# Mutating a nanobody against a fungal glucosamine 6-phosphate N-acetyltransferase

A lone cysteine marks this site on glucosamine 6-phosphate N-acetyltransferase from *Aureobasidium pullulans*. It lies in a largely hydrophobic β-strand beside a leucine-rich helix.

Target: MKTKGKEWYHCIVIDDGEKIIGAATMIVDRKFIQNFTTIAHVEEVCISSSHQKQGLGLLLINALNALAMESLGVDKLILNCSEDNVGFYEKCGYERAGVQMRVERKKKK

Starting nanobody: EVQLQASGGGLVQAGGSLRLSCAASGSDSDVFMHAWYRQSPGKERELVAKSLGGSTYYADSVKGRFTISNDAAKNTVDLQMNSLKPEDTAVYYCNAFYLEPEGGLSRLRLVWGQGTQVTVSS

Computed backbone of the complex, before any changes:
């Protein structure tokens, strides 16, 4: 269990030599019942507020994509983002693919 | 373990050209961004040129005169500087982000090279 957990969870960080200034995570999901497709779910993308607008997001996602597809055998990366961020992910090679749907557990009183 | 070495600086007359090179050693790790900076006496270090994801960026003061390029045969990232002006006089530094893949946590590390002096005489 614990050894296999690290194979499904990956984090990439940007290290400027003094501190971590950006990070992204991905969850690798190996679908054996869907023709063994490996999908990575990209999550928790963040850049330090003091380092915004410096191209660090593009750097981070380009490196994450390469790690996933070239080193980990990922066939497809997927993510959800706000409308404001669609243009950014399109620069990273992503395309619109669908909409997020959710249901939440209701509070009981 | 990646180390960067900037070279190619020197003294040149205004209107001349120089080619700076930034060589990486210590690893064949993937590099995801290269940049050249410069620092003139009494001023803050400024970005001159950046290469990221196949795109390039140039500071307005050097656009059209400087070109950043990758030399795969030498494993260097070069800065071709043409039509040099006295205000281009500075110490030039290169940096890069390279990827260290380490199991479940990988790092994009920033590395700076030592500077190379460029002096443009009138």
């Amino acid at each position: 269990m614990k050894t296999k957990g690290k194979e499904w969870y990956h984090c990439i960080v940007i290290d400027d030599g003094e501190k971590i200034i950006g990070a992204a995570t991905m969850i690798v999901d190996r679908k054996f019942i869907q023709n063994f497709t490996t999908i990575a779910h990209v999550e928790e993308v963040c850049i330090s507020s003091s380092h915004q607008k410096q191209g660090l997001g593009l750097l981070l996602i380009n490196a994450l994509n390469a790690l996933a597809m070239e080193s980990l055998g990922v066939d497809k990366l997927i993510l959800n983002c706000s409308e404001d961020n669609v243009g950014f992910y399109e620069k990273c090679g992503y395309e619109r693919a669908g909409v997020q749907m959710r249901v939440e557990r209701k509070k009981k009183k | 373990e990646v180390q960067l070495q900037a070279s190619g600086g020197g003294l040149v007359q205004a209107g001349g050209s120089l080619r700076l090179s930034c060589a990486a050693s210590g690893s064949d790790s993937d590099v995801f961004m290269h940049a050249w900076y410069r620092q003139s006496p009494g001023k803050e270090r400024e970005l001159v040129a950046k290469s990221l994801g196949g795109s390039t960026y140039y500071a307005d003061s050097v656009k059209g005169r400087f070109t950043i390029s990758n030399d795969a045969a030498k494993n260097t990232v070069d800065l071709q500087m043409n039509s040099l002006k006295p205000e281009d006089t500075a110490v030039y530094y290169c940096n890069a982000f390279y990827l260290e893949p380490e199991g479940g946590l990988s790092r994009l590390r920033l590395v700076w090279g030592q500077g190379t002096q460029v002096t443009v005489s009138s």

All structures and outcomes here are computed predictions, with nothing measured in a laboratory. Numbering is sequential along each chain and follows no antibody scheme. Each step mutates the current lead, the best binder so far.

Initially, the binder's CDR3 loop pairs with target strand residues Cys11, Val13 and Asp15 through backbone hydrogen bonds, while CDR1 and CDR2 face the helix.

## Step 1: D30N, L108M, R109Q

With D30N, L108M and R109Q, predicted binding is greatly reduced. In the starting CDR3, Leu108 spans target Ile12 and Ile14 on the strand and Leu59, Leu60 and Ala63 on the helix. The variant cannot be placed reliably, so disruption there is only a possible cause.

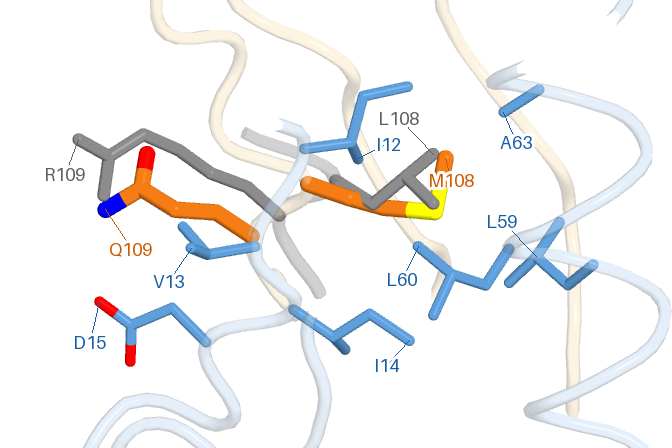
L108M and R109Q near target Ile12, Asp15 and Leu59, with old side chains gray, new ones orange and target residues blue. Here and below, any dashes link polar atoms that lie close in one sampled model; the text counts only contacts that most of the models share.

## Step 2: F32Y, L110Y

F32Y with L110Y gives a poorer predicted binder. In CDR1, Tyr32 keeps phenylalanine's contacts with target Ala63 and Ala66 but loses Asn62. Binder Tyr110 still touches target Asp16 but lacks the backbone hydrogen bond to Asp15.

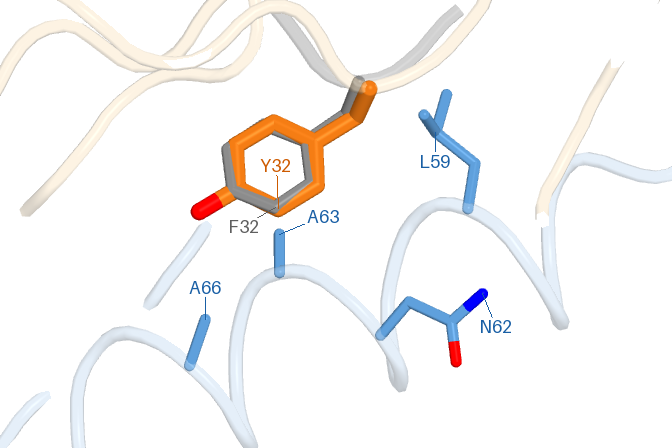
F32Y beside target Leu59, Asn62, Ala63 and Ala66.

## Step 3: F32Y, G103D, R109L

F32Y, G103D and R109L leave predicted binding essentially unchanged and are not kept. Binder Tyr32 shifts to target Leu59 and Ala63, Asp103 loses a hydrogen bond to target His10, and Leu109 rests against target Asp15. Tyrosine seems tolerable at 32, hinting that L110Y caused the previous loss.

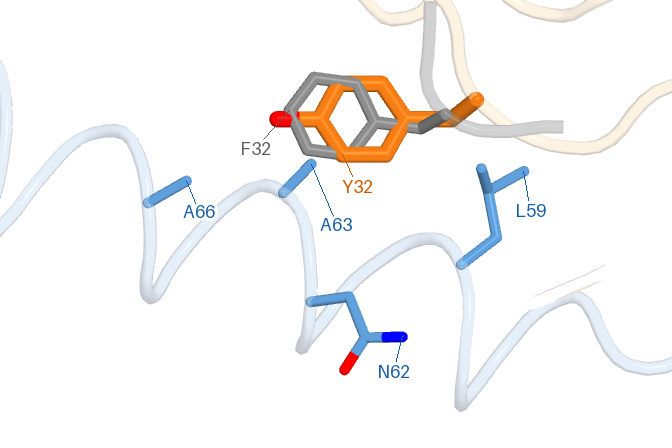
F32Y with target Leu59, Asn62, Ala63 and Ala66.

## Step 4: F97Y, G104N

Predicted affinity increases with F97Y and G104N, making this the current lead. In CDR3, Tyr97 retains the ring's contacts with target Ile14 and Leu59. Asn104 keeps its pairing with target Cys11 and adds a hydrogen bond to the Tyr9 backbone, a plausible benefit of its amide. Binder Met33 also reaches target Leu59.

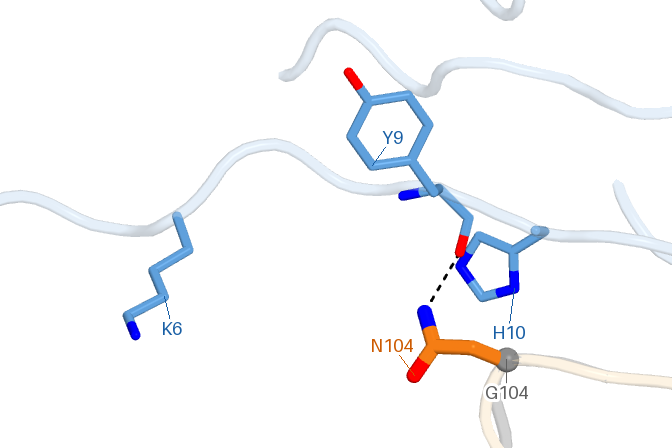
G104N near target Lys6, Tyr9 and His10.

## Step 5: D30R, F32P, E102S

The combination of D30R, F32P and E102S is predicted to be harmful. None of the new residues holds a steady contact. Losing the binder's Phe32 ring from the target helix probably outweighs any relief from removing a negative charge near target Glu70.

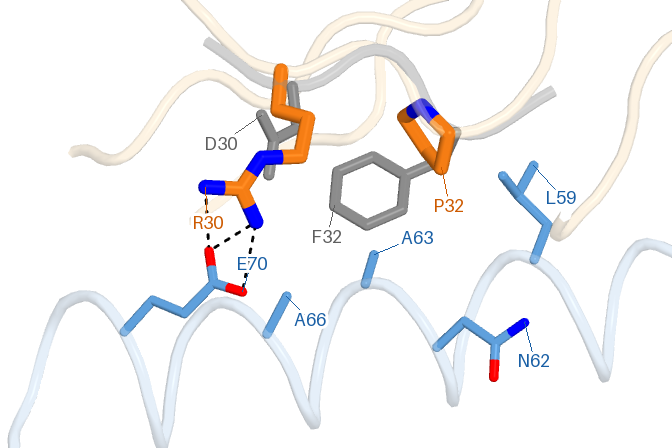
F32P and D30R near target Asn62, Ala66 and Glu70.

## Step 6: L52G, G103Y, L105F, L110V

L52G, G103Y, L105F and L110V yield a much poorer predicted binder. Glycine removes CDR2's packing against target Gly55, Leu58 and Leu59, the likeliest cost. Binder Phe105 and Val110 preserve their predecessors' contacts, while Tyr103 reaches target Lys4 and Gly5.

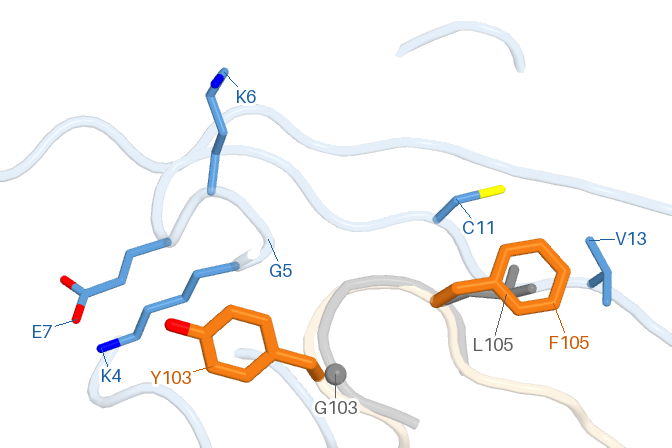
L105F and G103Y near target Lys4, Gly5, Cys11 and Val13.

## Step 7: L108K, R109T

Predicted affinity decreases sharply with L108K and R109T, and no dependable pose emerges. Lysine would put a charge among hydrophobic target residues, and threonine cannot replace the salt bridge that the current lead's Arg109 makes with target Asp15.

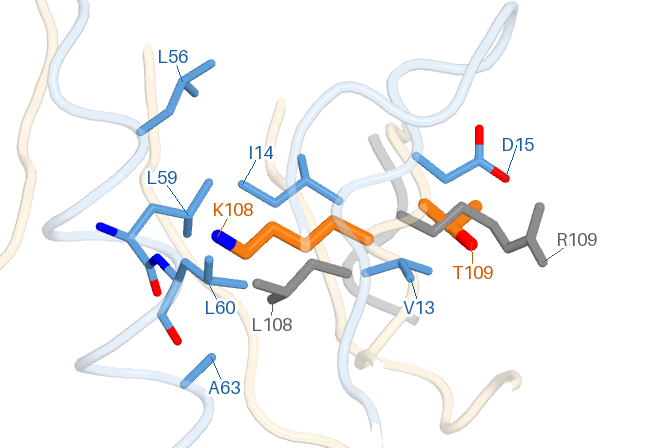
L108K and R109T laid onto the earlier pose, near target Ile14, Asp15 and Leu59.

## Step 8: G53S, Y97R

The G53S, Y97R variant is expected to be a far weaker binder. Its Ser53 gains a hydrogen bond to target Glu70, but Arg97 loses target Ile14, and binder Leu108 loses its backbone bond to target Asp15. A charged side chain probably suits this nonpolar patch less than a ring does.

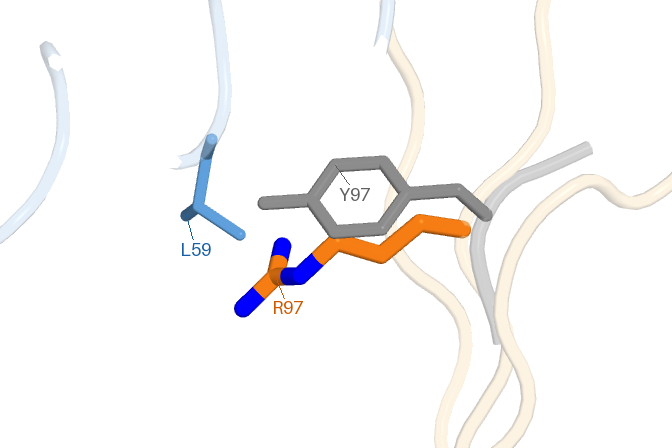
Y97R beside target Leu59, with the old binder laid onto the new pose.

## Step 9: D30G, F32S, L52R, Y97S

Together, D30G, F32S, L52R and Y97S are predicted to be very harmful. Binder Ser32 leaves the helix, Arg52 trades its leucine partners for target Asn62, and Ser97 loses target Ile14. The pose shifts, plausibly because so much hydrophobic packing disappears at once.

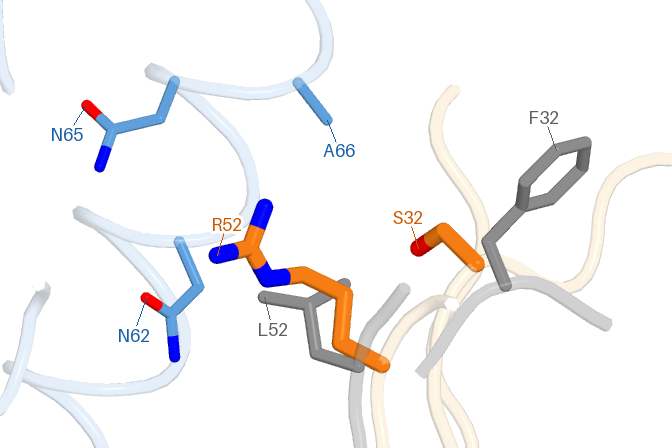
L52R and F32S near target Asn62, Asn65 and Ala66, with the old binder laid onto the new pose.

## Step 10: L108P, R109S

L108P with R109S greatly reduces predicted binding. Binder Pro108 still touches target Ile12 and Ile14 but loses the helix and the backbone bonds to Val13 and Asp15, consistent with proline lacking an amide hydrogen. Binder Ser109 also gives up the salt bridge.

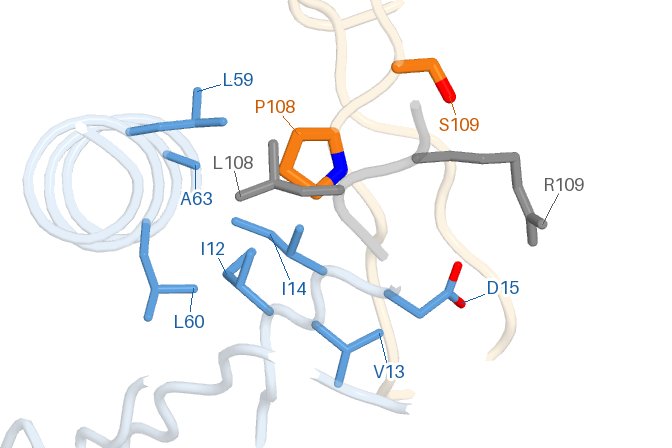
L108P and R109S near target Ile12, Val13, Ile14 and Asp15.

## Step 11: D30R, L52I, S55T

Predicted binding is improved by D30R, L52I and S55T, which are all carried forward. Binder Arg30 replaces a like-charge encounter with a salt bridge to target Glu70, Ile52 preserves leucine's packing, and Thr55 grazes target Leu58. The bridge may explain the gain, although it does not form alongside F32P in step 5.

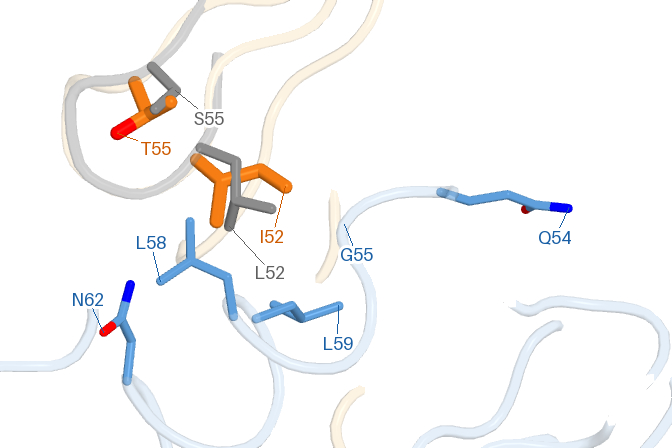
L52I and S55T near target Gly55, Leu58 and Leu59.

## Step 12: R30Q, Y97F, L99Y, R109W

A much poorer predicted binder results from R30Q, Y97F, L99Y and R109W. Replacing the arginines removes salt bridges to target Glu70 and Asp15, a likely cost. Binder Tyr99 only brushes target Ile12, where leucine packed, while Phe97 keeps tyrosine's contacts.

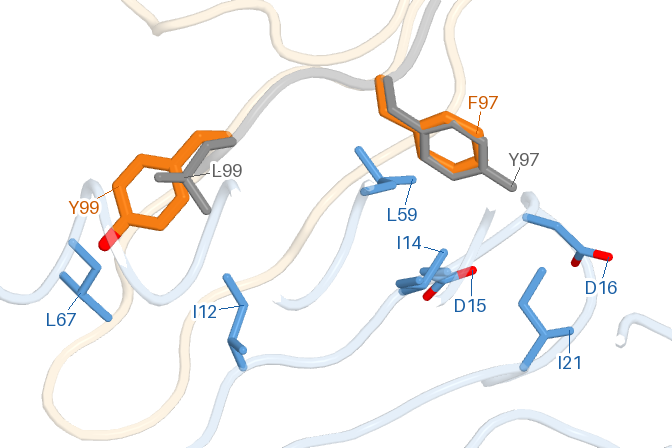
Y97F and L99Y near target Ile12, Ile14, Leu59 and Leu67.

## Step 13: F32I, G103N, L108Q, L110M

With F32I, G103N, L108Q and L110M, predicted affinity decreases steeply. Binder Gln108 keeps the strand pairing and bonds to the backbone of target Leu59, but loses Leu60. Burying its polar amide may be costly. Binder Ile32 also loses target Asn62 and Ala66.

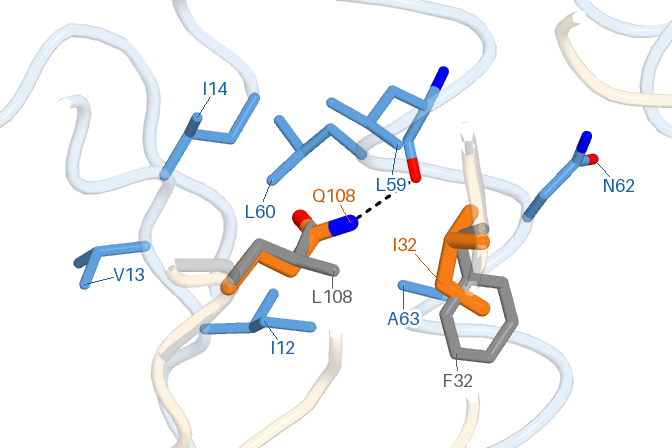
L108Q and F32I near target Ile12, Leu59, Leu60 and Ala63.

## Step 14: Y57V, S106Q, R107G

Y57V, S106Q and R107G are predicted to be strongly harmful as a set. Binder Gly107 loses the salt bridge to target Asp15 and most packing against Val13, and its flexibility may loosen CDR3. Gln106 adds contact with target Leu67, while Val57 loses only a marginal touch.

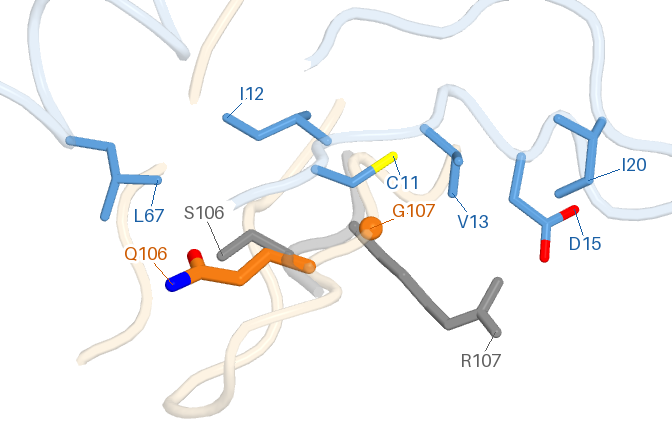
S106Q and R107G near target Val13, Asp15 and Leu67.

## Step 15: N104Q, L108P

N104Q with L108P is expected to give a far weaker binder. Pro108 again loses the target helix and its own strand pairing, and binder Leu110 loses its backbone bond to target Asp15. Gln104 stays paired with target Cys11 but forfeits hydrogen bonds to the Lys6 and Tyr9 backbones.

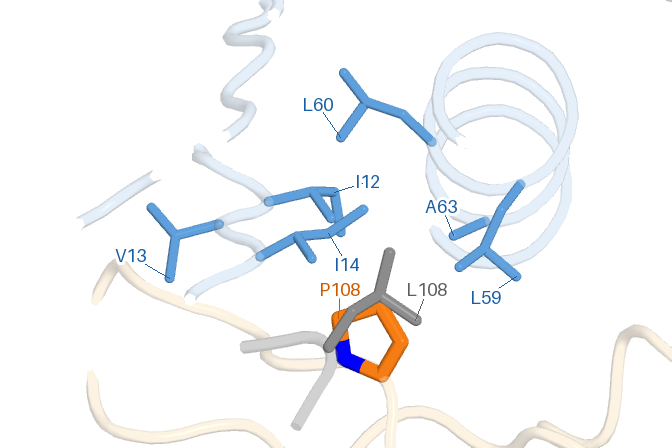
L108P among target Ile12, Ile14, Leu59 and Ala63.

## Step 16: M33Q, G54D, E102S, S106A

The set M33Q, G54D, E102S and S106A is predicted to be helpful and joins the current lead. Binder Ala106 keeps its backbone bonds and adds nonpolar contact with target Ile12, while Thr55 settles against target Leu58. Either could contribute. Gln33 touches target Leu59 as methionine did, and binder Asp54 and Ser102 make no lasting contact.

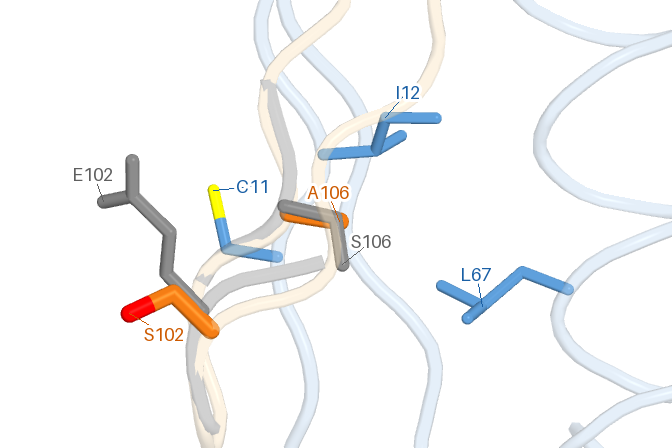
S106A and E102S with target Cys11, Ile12 and Leu67.

## Step 17: R30K, L105P, L108Y

Predicted binding is severely reduced by R30K, L105P and L108Y. Binder Tyr108 loses target Ile14, Leu59 and Leu60, suggesting that its ring fits poorly. Pro105 keeps its packing, but neighboring Asn104 unpairs from target Cys11. Binder Lys30 preserves the salt bridge.

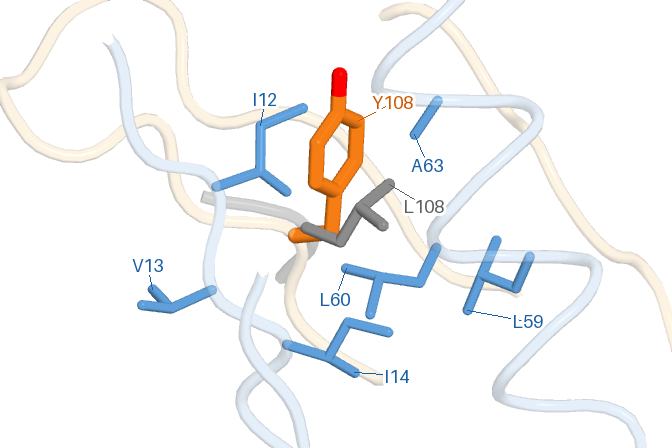
L108Y among target Ile12, Ile14, Leu60 and Ala63.

## Step 18: R30N, F32A

R30N with F32A makes a poorer predicted binder. Its neutral Asn30 loses the bridge to target Glu70, and Ala32 appears too small to cover target Asn62, Ala63 and Ala66.

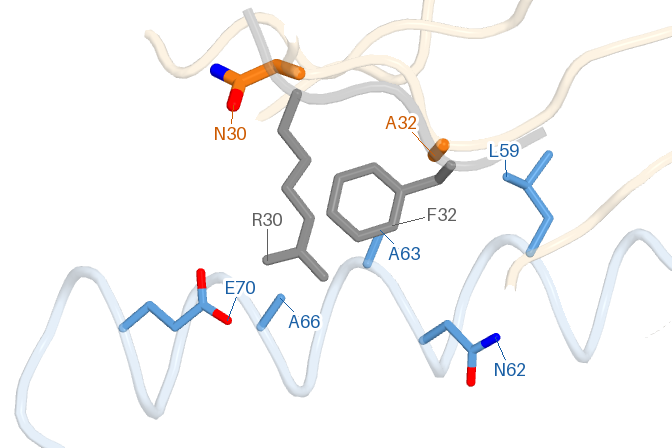
F32A and R30N near target Asn62, Ala66 and Glu70.

## Step 19: F32V, I52Y, A106V, R107Y

Predicted affinity decreases greatly with F32V, I52Y, A106V and R107Y. Binder Val32 hardly reaches the helix, Tyr52 retains only target Leu58, and Tyr107 loses the bridge to target Asp15. These losses apparently outweigh Val106's added contact with target Leu67.

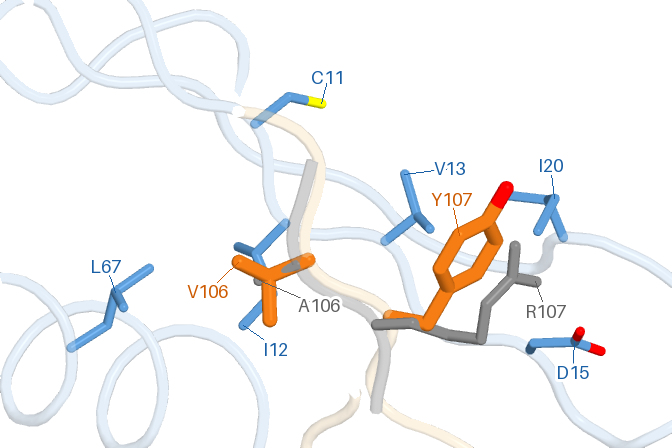
A106V and R107Y near target Ile12, Val13, Asp15 and Leu67.

## What this target wants from a binder

The best design comes from step 16 and is a far better predicted binder than the start. It carries D30R, M33Q, L52I, G54D, S55T, F97Y, E102S, G104N and S106A.

Final nanobody: EVQLQASGGGLVQAGGSLRLSCAASGSDSRVFQHAWYRQSPGKERELVAKSIGDTTYYADSVKGRFTISNDAAKNTVDLQMNSLKPEDTAVYYCNAYYLEPSGNLARLRLVWGQGTQVTVSS

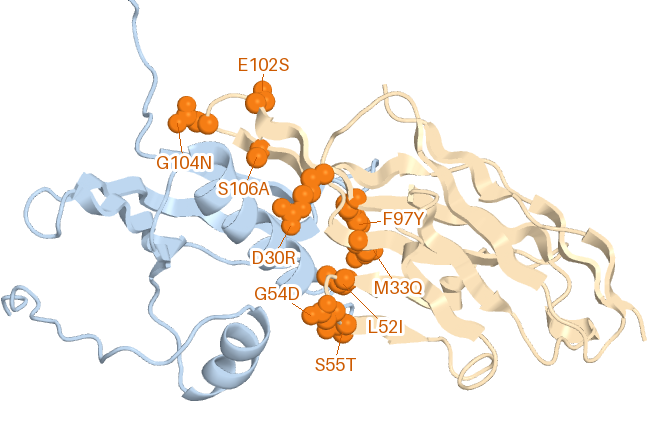
The final complex, with the target pale blue, the binder pale orange and side chains that differ from the start as orange spheres.

The predictions favor a CDR3 that pairs with the target strand and wedges Leu108 between that strand and the helix. Every variant replacing this leucine has much lower predicted affinity. Along the same binder loop, they favor a ring at 97, a hydrogen-bonding asparagine at 104, a small side chain at 106, and arginine near target Asp15, especially at 107.

Against the helix, the favored binder has an aromatic residue at 32, a branched aliphatic residue at 52 and a positive charge at 30 facing target Glu70. Because mutations come in groups, these individual roles remain inferences. The predictions disfavor proline in the paired strand, charged, polar or aromatic replacements at 108, shrinking the hydrophobic anchors, and removing the salt bridges.